Interviewer: The target is a DUF4242 domain-containing protein from Rhodobacterales, possibly just one domain of it: MARKTFLAIHTYKSELAKKNTFESLKNTVRTDYEWADRWNFPKVQCIATWVGTDDFFFCHWEAETEEDIMTTLTENGLDENLITVAYPIIMHINKNECSGRDPYQVWADVKV

The starting design is a 77-residue minibinder: MDFEKELQGEIIFIHISAKRASKEKNLEKLEKLLSDQEDIYFDKYEEMEEAGASDKFFDDLEAAYNFVKEKYEELSQ

Predicted complex (target, then binder):
Amino acid sequence: MARKTFLAIHTYKSELAKKNTFESLKNTVRTDYEWADRWNFPKVQCIATWVGTDDFFFCHWEAETEEDIMTTLTENGLDENLITVAYPIIMHINKNECSGRDPYQVWADVKV
Amino acid sequence: MDFEKELQGEIIFIHISAKRASKEKNLEKLEKLLSDQEDIYFDKYEEMEEAGASDKFFDDLEAAYNFVKEKYEELSQ
């Protein structure tokens, strides 16, 4: 089955959860190369993360299904400290990667 | 529409908003957010059980409710 793009929103359950996550990772994930290797699982892969100034962050996941993402988080103990929701993404536009496509074609294929 | 996913999205949004309200020391906002989380925790629980919501949903709901309640109580002293 083809992999799909998901955007996940993650937040820490508590200040302690945030602290535990930071302490467990800061000594083992010390470079962005190590980050990229850390989040590469058999069925799912985290491609990118966006971390803001508040206690939540966004991640770009590639997976066959949303359930594969959630199961992977649980199997690896990541959801002990995080609350997560993921949404499938059907369109991404980057102004530096334009190709002349119709940005609203996806809306024509989805009945409202 | 996946009702469990819709409520999960609401739970996480309220949780994030409560973190910000707590940082800002905005008691009025925390009180409203606690009320919103209570509406889910107490009023939607049975409906979600009948719908077969996952154990993870209920675990997350309880964690989010306890968090907002804790922040409200800390500030309201």
């Amino acid at each position: 089955m083809a992999r799909k793009t998901f955007l996940a929103i993650h937040t820490y359950k508590s200040e302690l959860a945030k602290k535990n996550t930071f302490e467990s990772l800061k000594n083992t994930v010390r470079t962005d190369y190590e980050w990229a290797d850390r989040w590469n699982f058999p069925k799912v892969q985290c491609i990118a993360t966006w971390v803001g100034t508040d206690d939540f962050f966004f991640c770009h996941w590639e997976a066959e299904t949303e359930e594969d993402i959630m199961t992977t988080l649980t199997e690896n103990g990541l959801d002990e400290n995080l609350i997560t929701v993921a949404y499938p993404i059907i369109m991404h536009i980057n102004k530096n990667e334009c190709s002349g496509r119709d940005p609203y074609q996806v809306w024509a294929d989805v009945k409202v | 529409m996946d009702f469990e996913k819709e409520l999960q999205g609401e739970i996480i949004f309220i949780h994030i908003s409560a973190k910000r309200a707590s940082k800002e020391k905005n008691l009025e906002k925390l009180e409203k957010l606690l009320s919103d989380q209570e509406d889910i925790y107490f009023d939607k629980y049975e409906e979600m059980e009948e719908a077969g919501a996952s154990d993870k949903f209920f675990d997350d709901l309880e964690a989010a409710y306890n968090f907002v309640k804790e922040k409200y109580e800390e500030l309201s002293q």

Where do they meet?

Designer: Binder helix 1 lies along the target's strands, against I9, T11, F56 and I83 through Y87, and reaches the acidic D54 and D55. Helix 3 meets target K13, M70 and D79. All structures and binding changes here come from a model's assessment of each interface, not from measurement.

Interviewer: What does K56N do in binder helix 3?

Designer: Predicted binding is essentially unchanged, so the starting design stays. Lysine rests against target M70 and D79, while the shorter asparagine only grazes them. Those lysine contacts seem to contribute little.

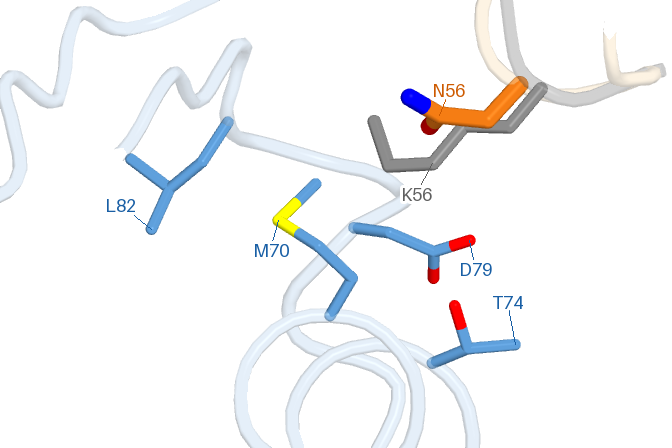
Binder K56N near target M70, T74, D79 and L82, with the old side chain gray, the new one orange and target residues blue. These views use one predicted model apiece and draw its polar contacts as dashes; a bond that most other predictions lack is treated as absent in the text.

Interviewer: And K56R?

Designer: That variant is predicted to bind more tightly and becomes the current lead. Arginine keeps the contact with target M70 and trades D79 for a hydrogen bond to T74. Its long reach and multiple hydrogen-bond donors probably suit this spot.

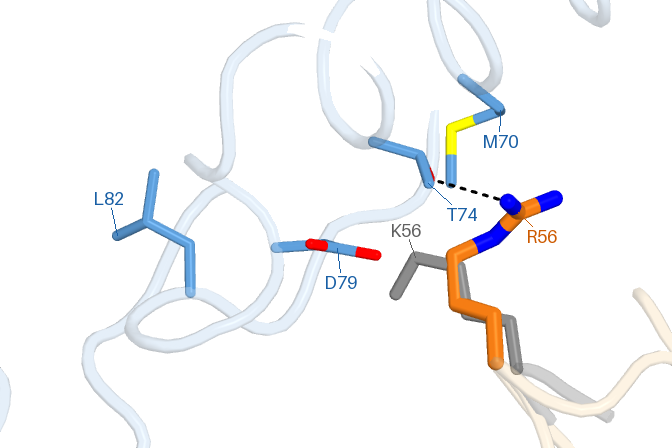
Binder K56R with target M70, T74, D79 and L82.

Interviewer: What about R56Q+F67L, both in helix 3?

Designer: The pair is computed to be unfavorable. Glutamine touches target D79 but gives up M70 and T74. Binder F67 lies against target S14, whereas leucine only brushes S14 and K13. Binder H15 also loses its hydrogen bond to the target's Y12 backbone. Either substitution could be responsible.

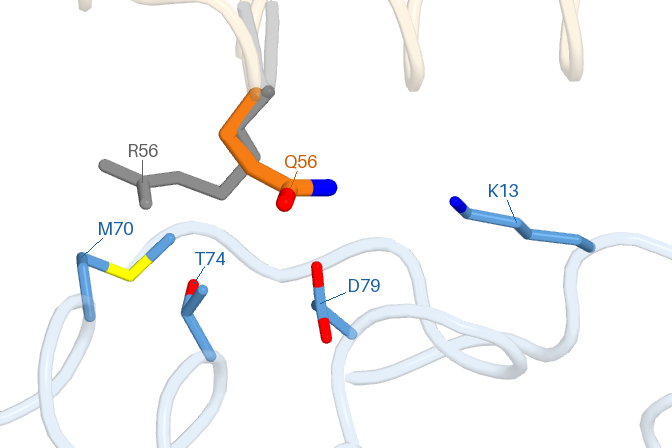
Binder R56Q with target K13, M70, T74 and D79.

Interviewer: How does H15W fare in helix 1?

Designer: It is predicted to bind much more weakly. Histidine fits against target T11, K13 and I83 and hydrogen-bonds to the backbone of Y12 and K13. With tryptophan, the model cannot place the binder reliably. The larger ring plausibly overfills this space and disrupts those bonds.

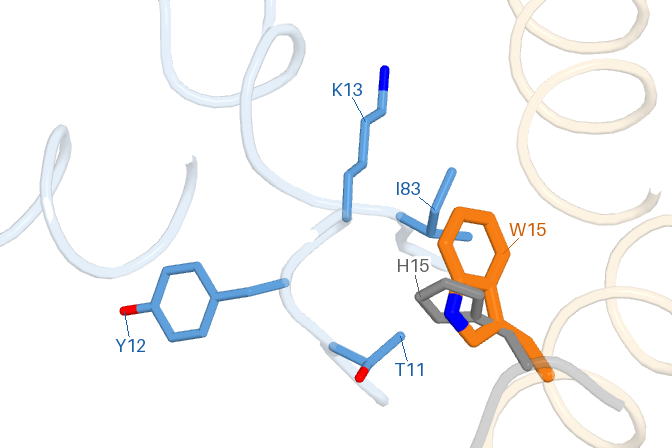
Binder H15W with target T11, Y12, K13 and I83.

Interviewer: And next door, I16V?

Designer: Weaker binding is predicted. Both side chains touch target T11 and F56, so the contacts alone don't explain it. Isoleucine's extra carbon may fill the space more completely.

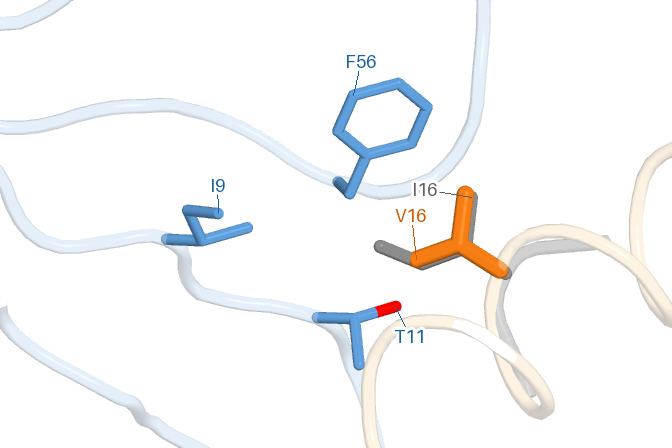
Binder I16V with target I9, T11 and F56.

Interviewer: What happens with K5H+K19Q, both on helix 1?

Designer: Together they are computed to be favorable, and both enter the current lead. Histidine replaces lysine's salt bridge to target E66 with a hydrogen bond, keeping the contacts with V85, Y87 and the A86 backbone. Glutamine retains the hydrogen bond to target T11 but drops the Y12 backbone bond and the D55 salt bridge. This comparison can't divide the credit.

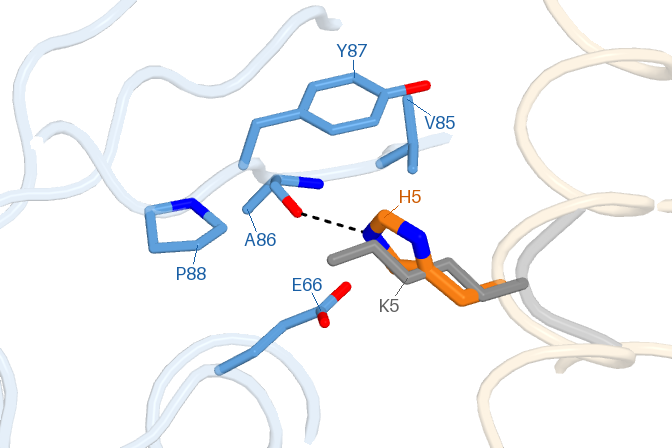
Binder K5H with target E66, V85, A86, Y87 and P88.

Interviewer: What if the binder then takes Q19T?

Designer: The variant is predicted to bind more weakly. Threonine touches target D55 but loses glutamine's hydrogen bond to T11, probably because it is too short. Binder H15 also loses its hold on target K13, although binder F13 gains a contact with target Y87.

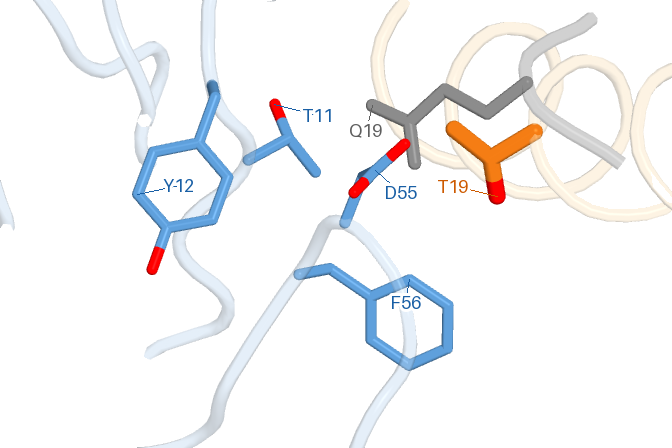
Binder Q19T with target T11, Y12, D55 and F56.

Interviewer: Back in helix 3, what does F67E do?

Designer: It is computed to be strongly unfavorable. Glutamate still touches target S14, while binder H15 gains a hydrogen bond to target T11 and stops resting against K13. Those shifts hardly explain so large an effect. Losing the aromatic surface, or adding negative charge near target E15, may be the cause.

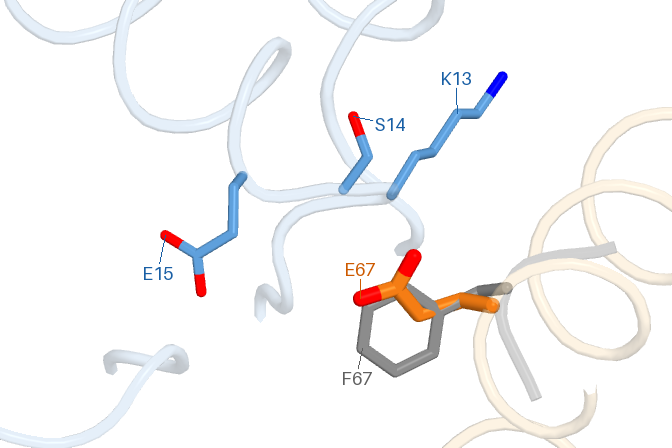
Binder F67E with target K13, S14 and E15.

Interviewer: And I12A+F67Y?

Designer: This combination is predicted to bind more weakly. Binder I12 covers target I9, T11, I83, T84 and V85, but alanine only skims three of them. Tyrosine leaves target S14 and just grazes K13. Binder F13 and Q19 gain contacts, apparently without compensating, and neither substitution can be singled out.

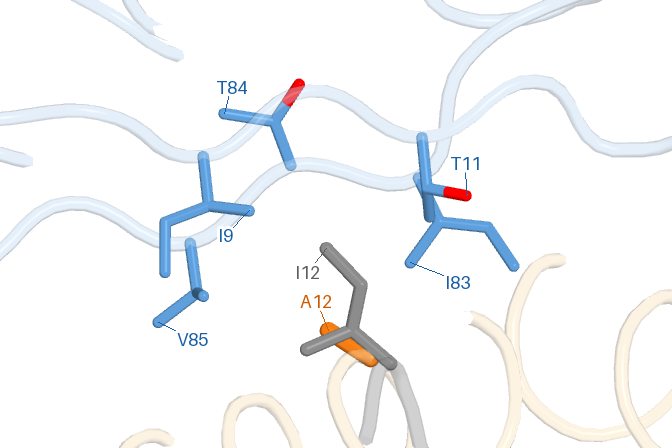
Binder I12A with target I9, T11, I83, T84 and V85.

Interviewer: What does restoring lysine with Q19K show?

Designer: The reversal is computed to be unfavorable, even though lysine keeps the hydrogen bond to target T11 and recovers the Y12 backbone bond and D55 salt bridge. So glutamine itself helps when binder H5 is present. The contacts don't say why; perhaps lysine's bonds fail to repay the cost of taking its charge out of water.

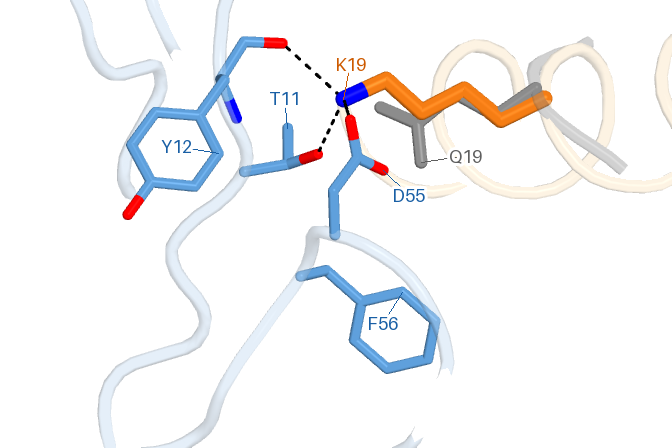
Binder Q19K with target T11, Y12, D55 and F56.

Interviewer: How about Q8E in helix 1?

Designer: The prediction is weaker binding. Both residues lie against target V85, but only glutamine hydrogen-bonds to the T84 backbone. Its amide can donate a hydrogen bond, which a charged glutamate cannot, and that likely matters along this strand.

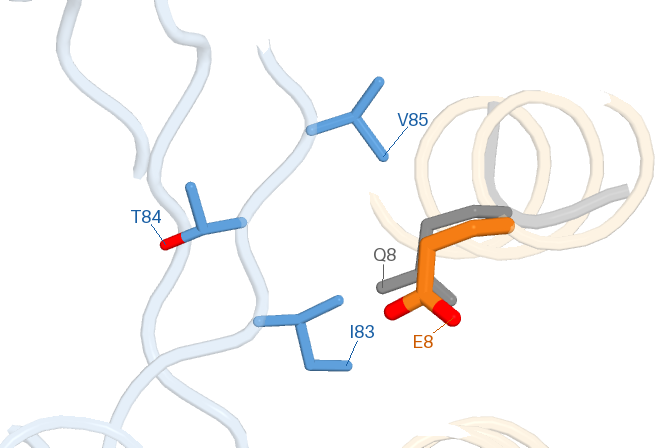
Binder Q8E with target I83, T84 and V85.

Interviewer: And R20K, further along that helix?

Designer: It is predicted to bind more tightly and joins the current lead. Arginine forms a salt bridge with target D54, whereas lysine has no lasting target contact. Binder K23 switches its salt bridge from target D54 to D55, and binder H15 comes off target T11. The gain may lie in that rearrangement, though the contacts don't establish it.

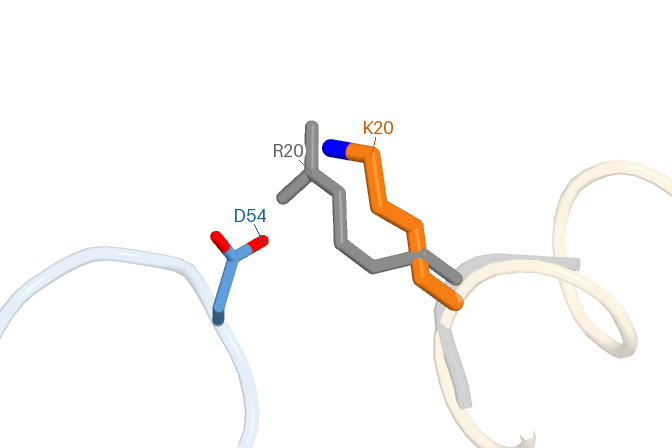
Binder R20K with target D54.

Interviewer: What does D60N do in helix 3?

Designer: It is computed to be about neutral, so D60 stays. Asparagine still touches target I83 but loses the salt bridge to K13, and binder Q8 loses its bond to the target's T84 backbone. Neither link appears essential in this variant, which suggests Q8E's penalty also involves the added charge.

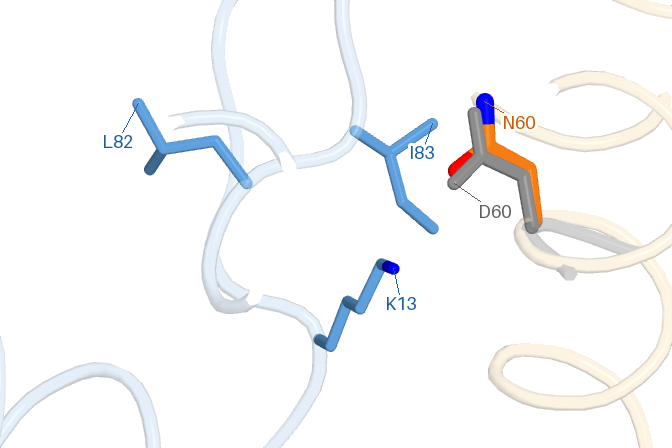
Binder D60N with target K13, L82 and I83.

Interviewer: And I16E?

Designer: Much weaker binding is predicted. Glutamate keeps target F56 but loses T11. Binder I12 and F13 both come off target I9, and binder D60 loses its salt bridge to target K13. A carboxylate on this largely nonpolar patch probably unsettles the surrounding fit.

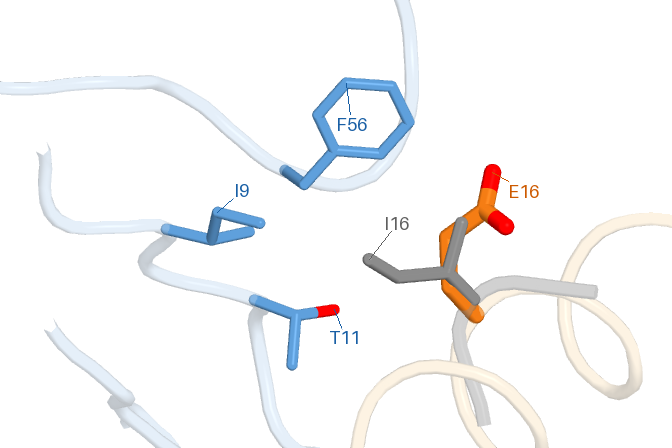
Binder I16E with target I9, T11 and F56.

Interviewer: What comes of I12V?

Designer: The substitution is computed to be favorable and is carried forward. Valine keeps target I83, T84 and V85 while releasing I9 and T11. Binder F13 now reaches target Y87, binder Q19 touches target D55, and binder K23 adds a salt bridge to target E15. A slightly smaller branched side chain may let the helix settle better.

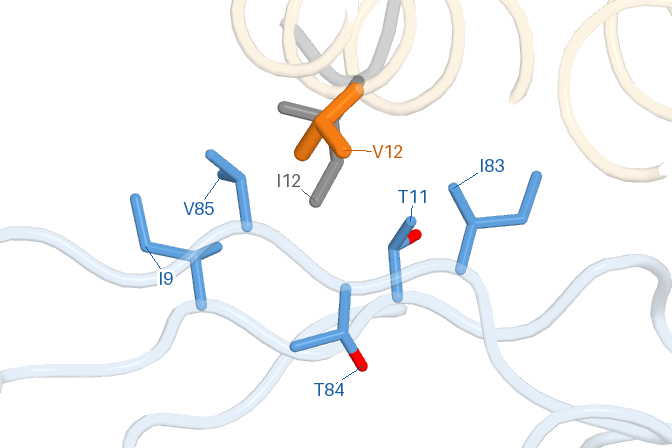
Binder I12V with target I9, T11, I83, T84 and V85.

Interviewer: What about K23E in helix 1?

Designer: That variant is predicted to bind far more weakly. Lysine bridges to target E15 and D55, despite the positive K18 nearby. Glutamate loses both bridges and sits close to the acidic D54 and D55, so repulsion is a likely cause. A new bridge from binder K20 to target D54 doesn't rescue it.

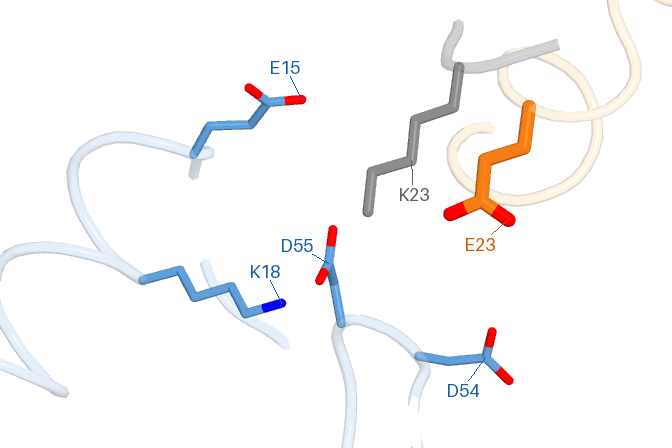
Binder K23E with target E15, K18, D54 and D55.

Interviewer: And A63R in helix 3?

Designer: It is computed to be unfavorable. Alanine rests against target K13. Arginine keeps that contact but brings a positive charge beside the lysine's own, which probably costs more than its extra surface offers.

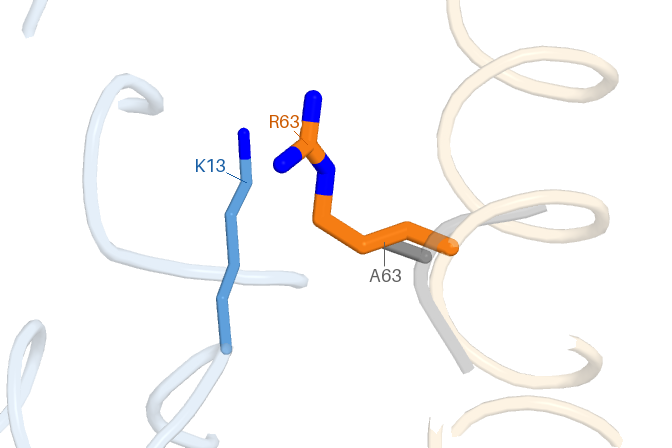
Binder A63R with target K13.

Interviewer: Which design comes out best overall?

Designer: The one carrying K5H+I12V+K19Q+R20K+K56R. It is predicted to bind much more tightly than the start, with a confidently modelled interface.

Its sequence is: MDFEHELQGEIVFIHISAQKASKEKNLEKLEKLLSDQEDIYFDKYEEMEEAGASDRFFDDLEAAYNFVKEKYEELSQ

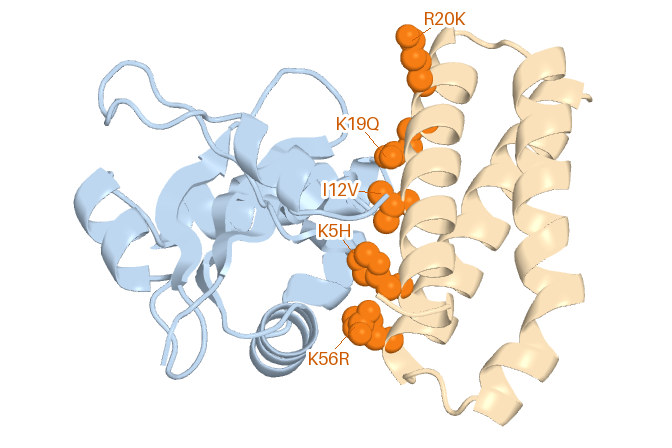
The final complex, with the target pale blue, the binder pale orange and side chains that differ from the start as orange spheres.

Interviewer: So what does this target want from a binder?

Designer: The predictions favor a closely fitted helix 1 with a nonpolar center: valine at binder position 12 against target I83 to V85, isoleucine at 16 against T11 and F56, and phenylalanine at 13 against I9 and Y87. Around it they favor hydrogen bonding, with binder Q8 and H15 reaching the target's backbone and binder Q19 reaching target T11. Binder H5 also bonds to the backbone, though its own benefit is unresolved. Position 23 needs a positive charge facing target E15 and D55, and lysine is preferred to arginine at 20.

On helix 3, they favor arginine at 56 against target M70, although its T74 bond is absent from the final model, along with alanine at 63 and phenylalanine at 67. They argue against glutamate at binder positions 8, 16, 23 and 67, tryptophan at 15, shorter side chains at 16 and 19, and arginine beside target K13. An extra salt bridge does not by itself mean tighter predicted binding.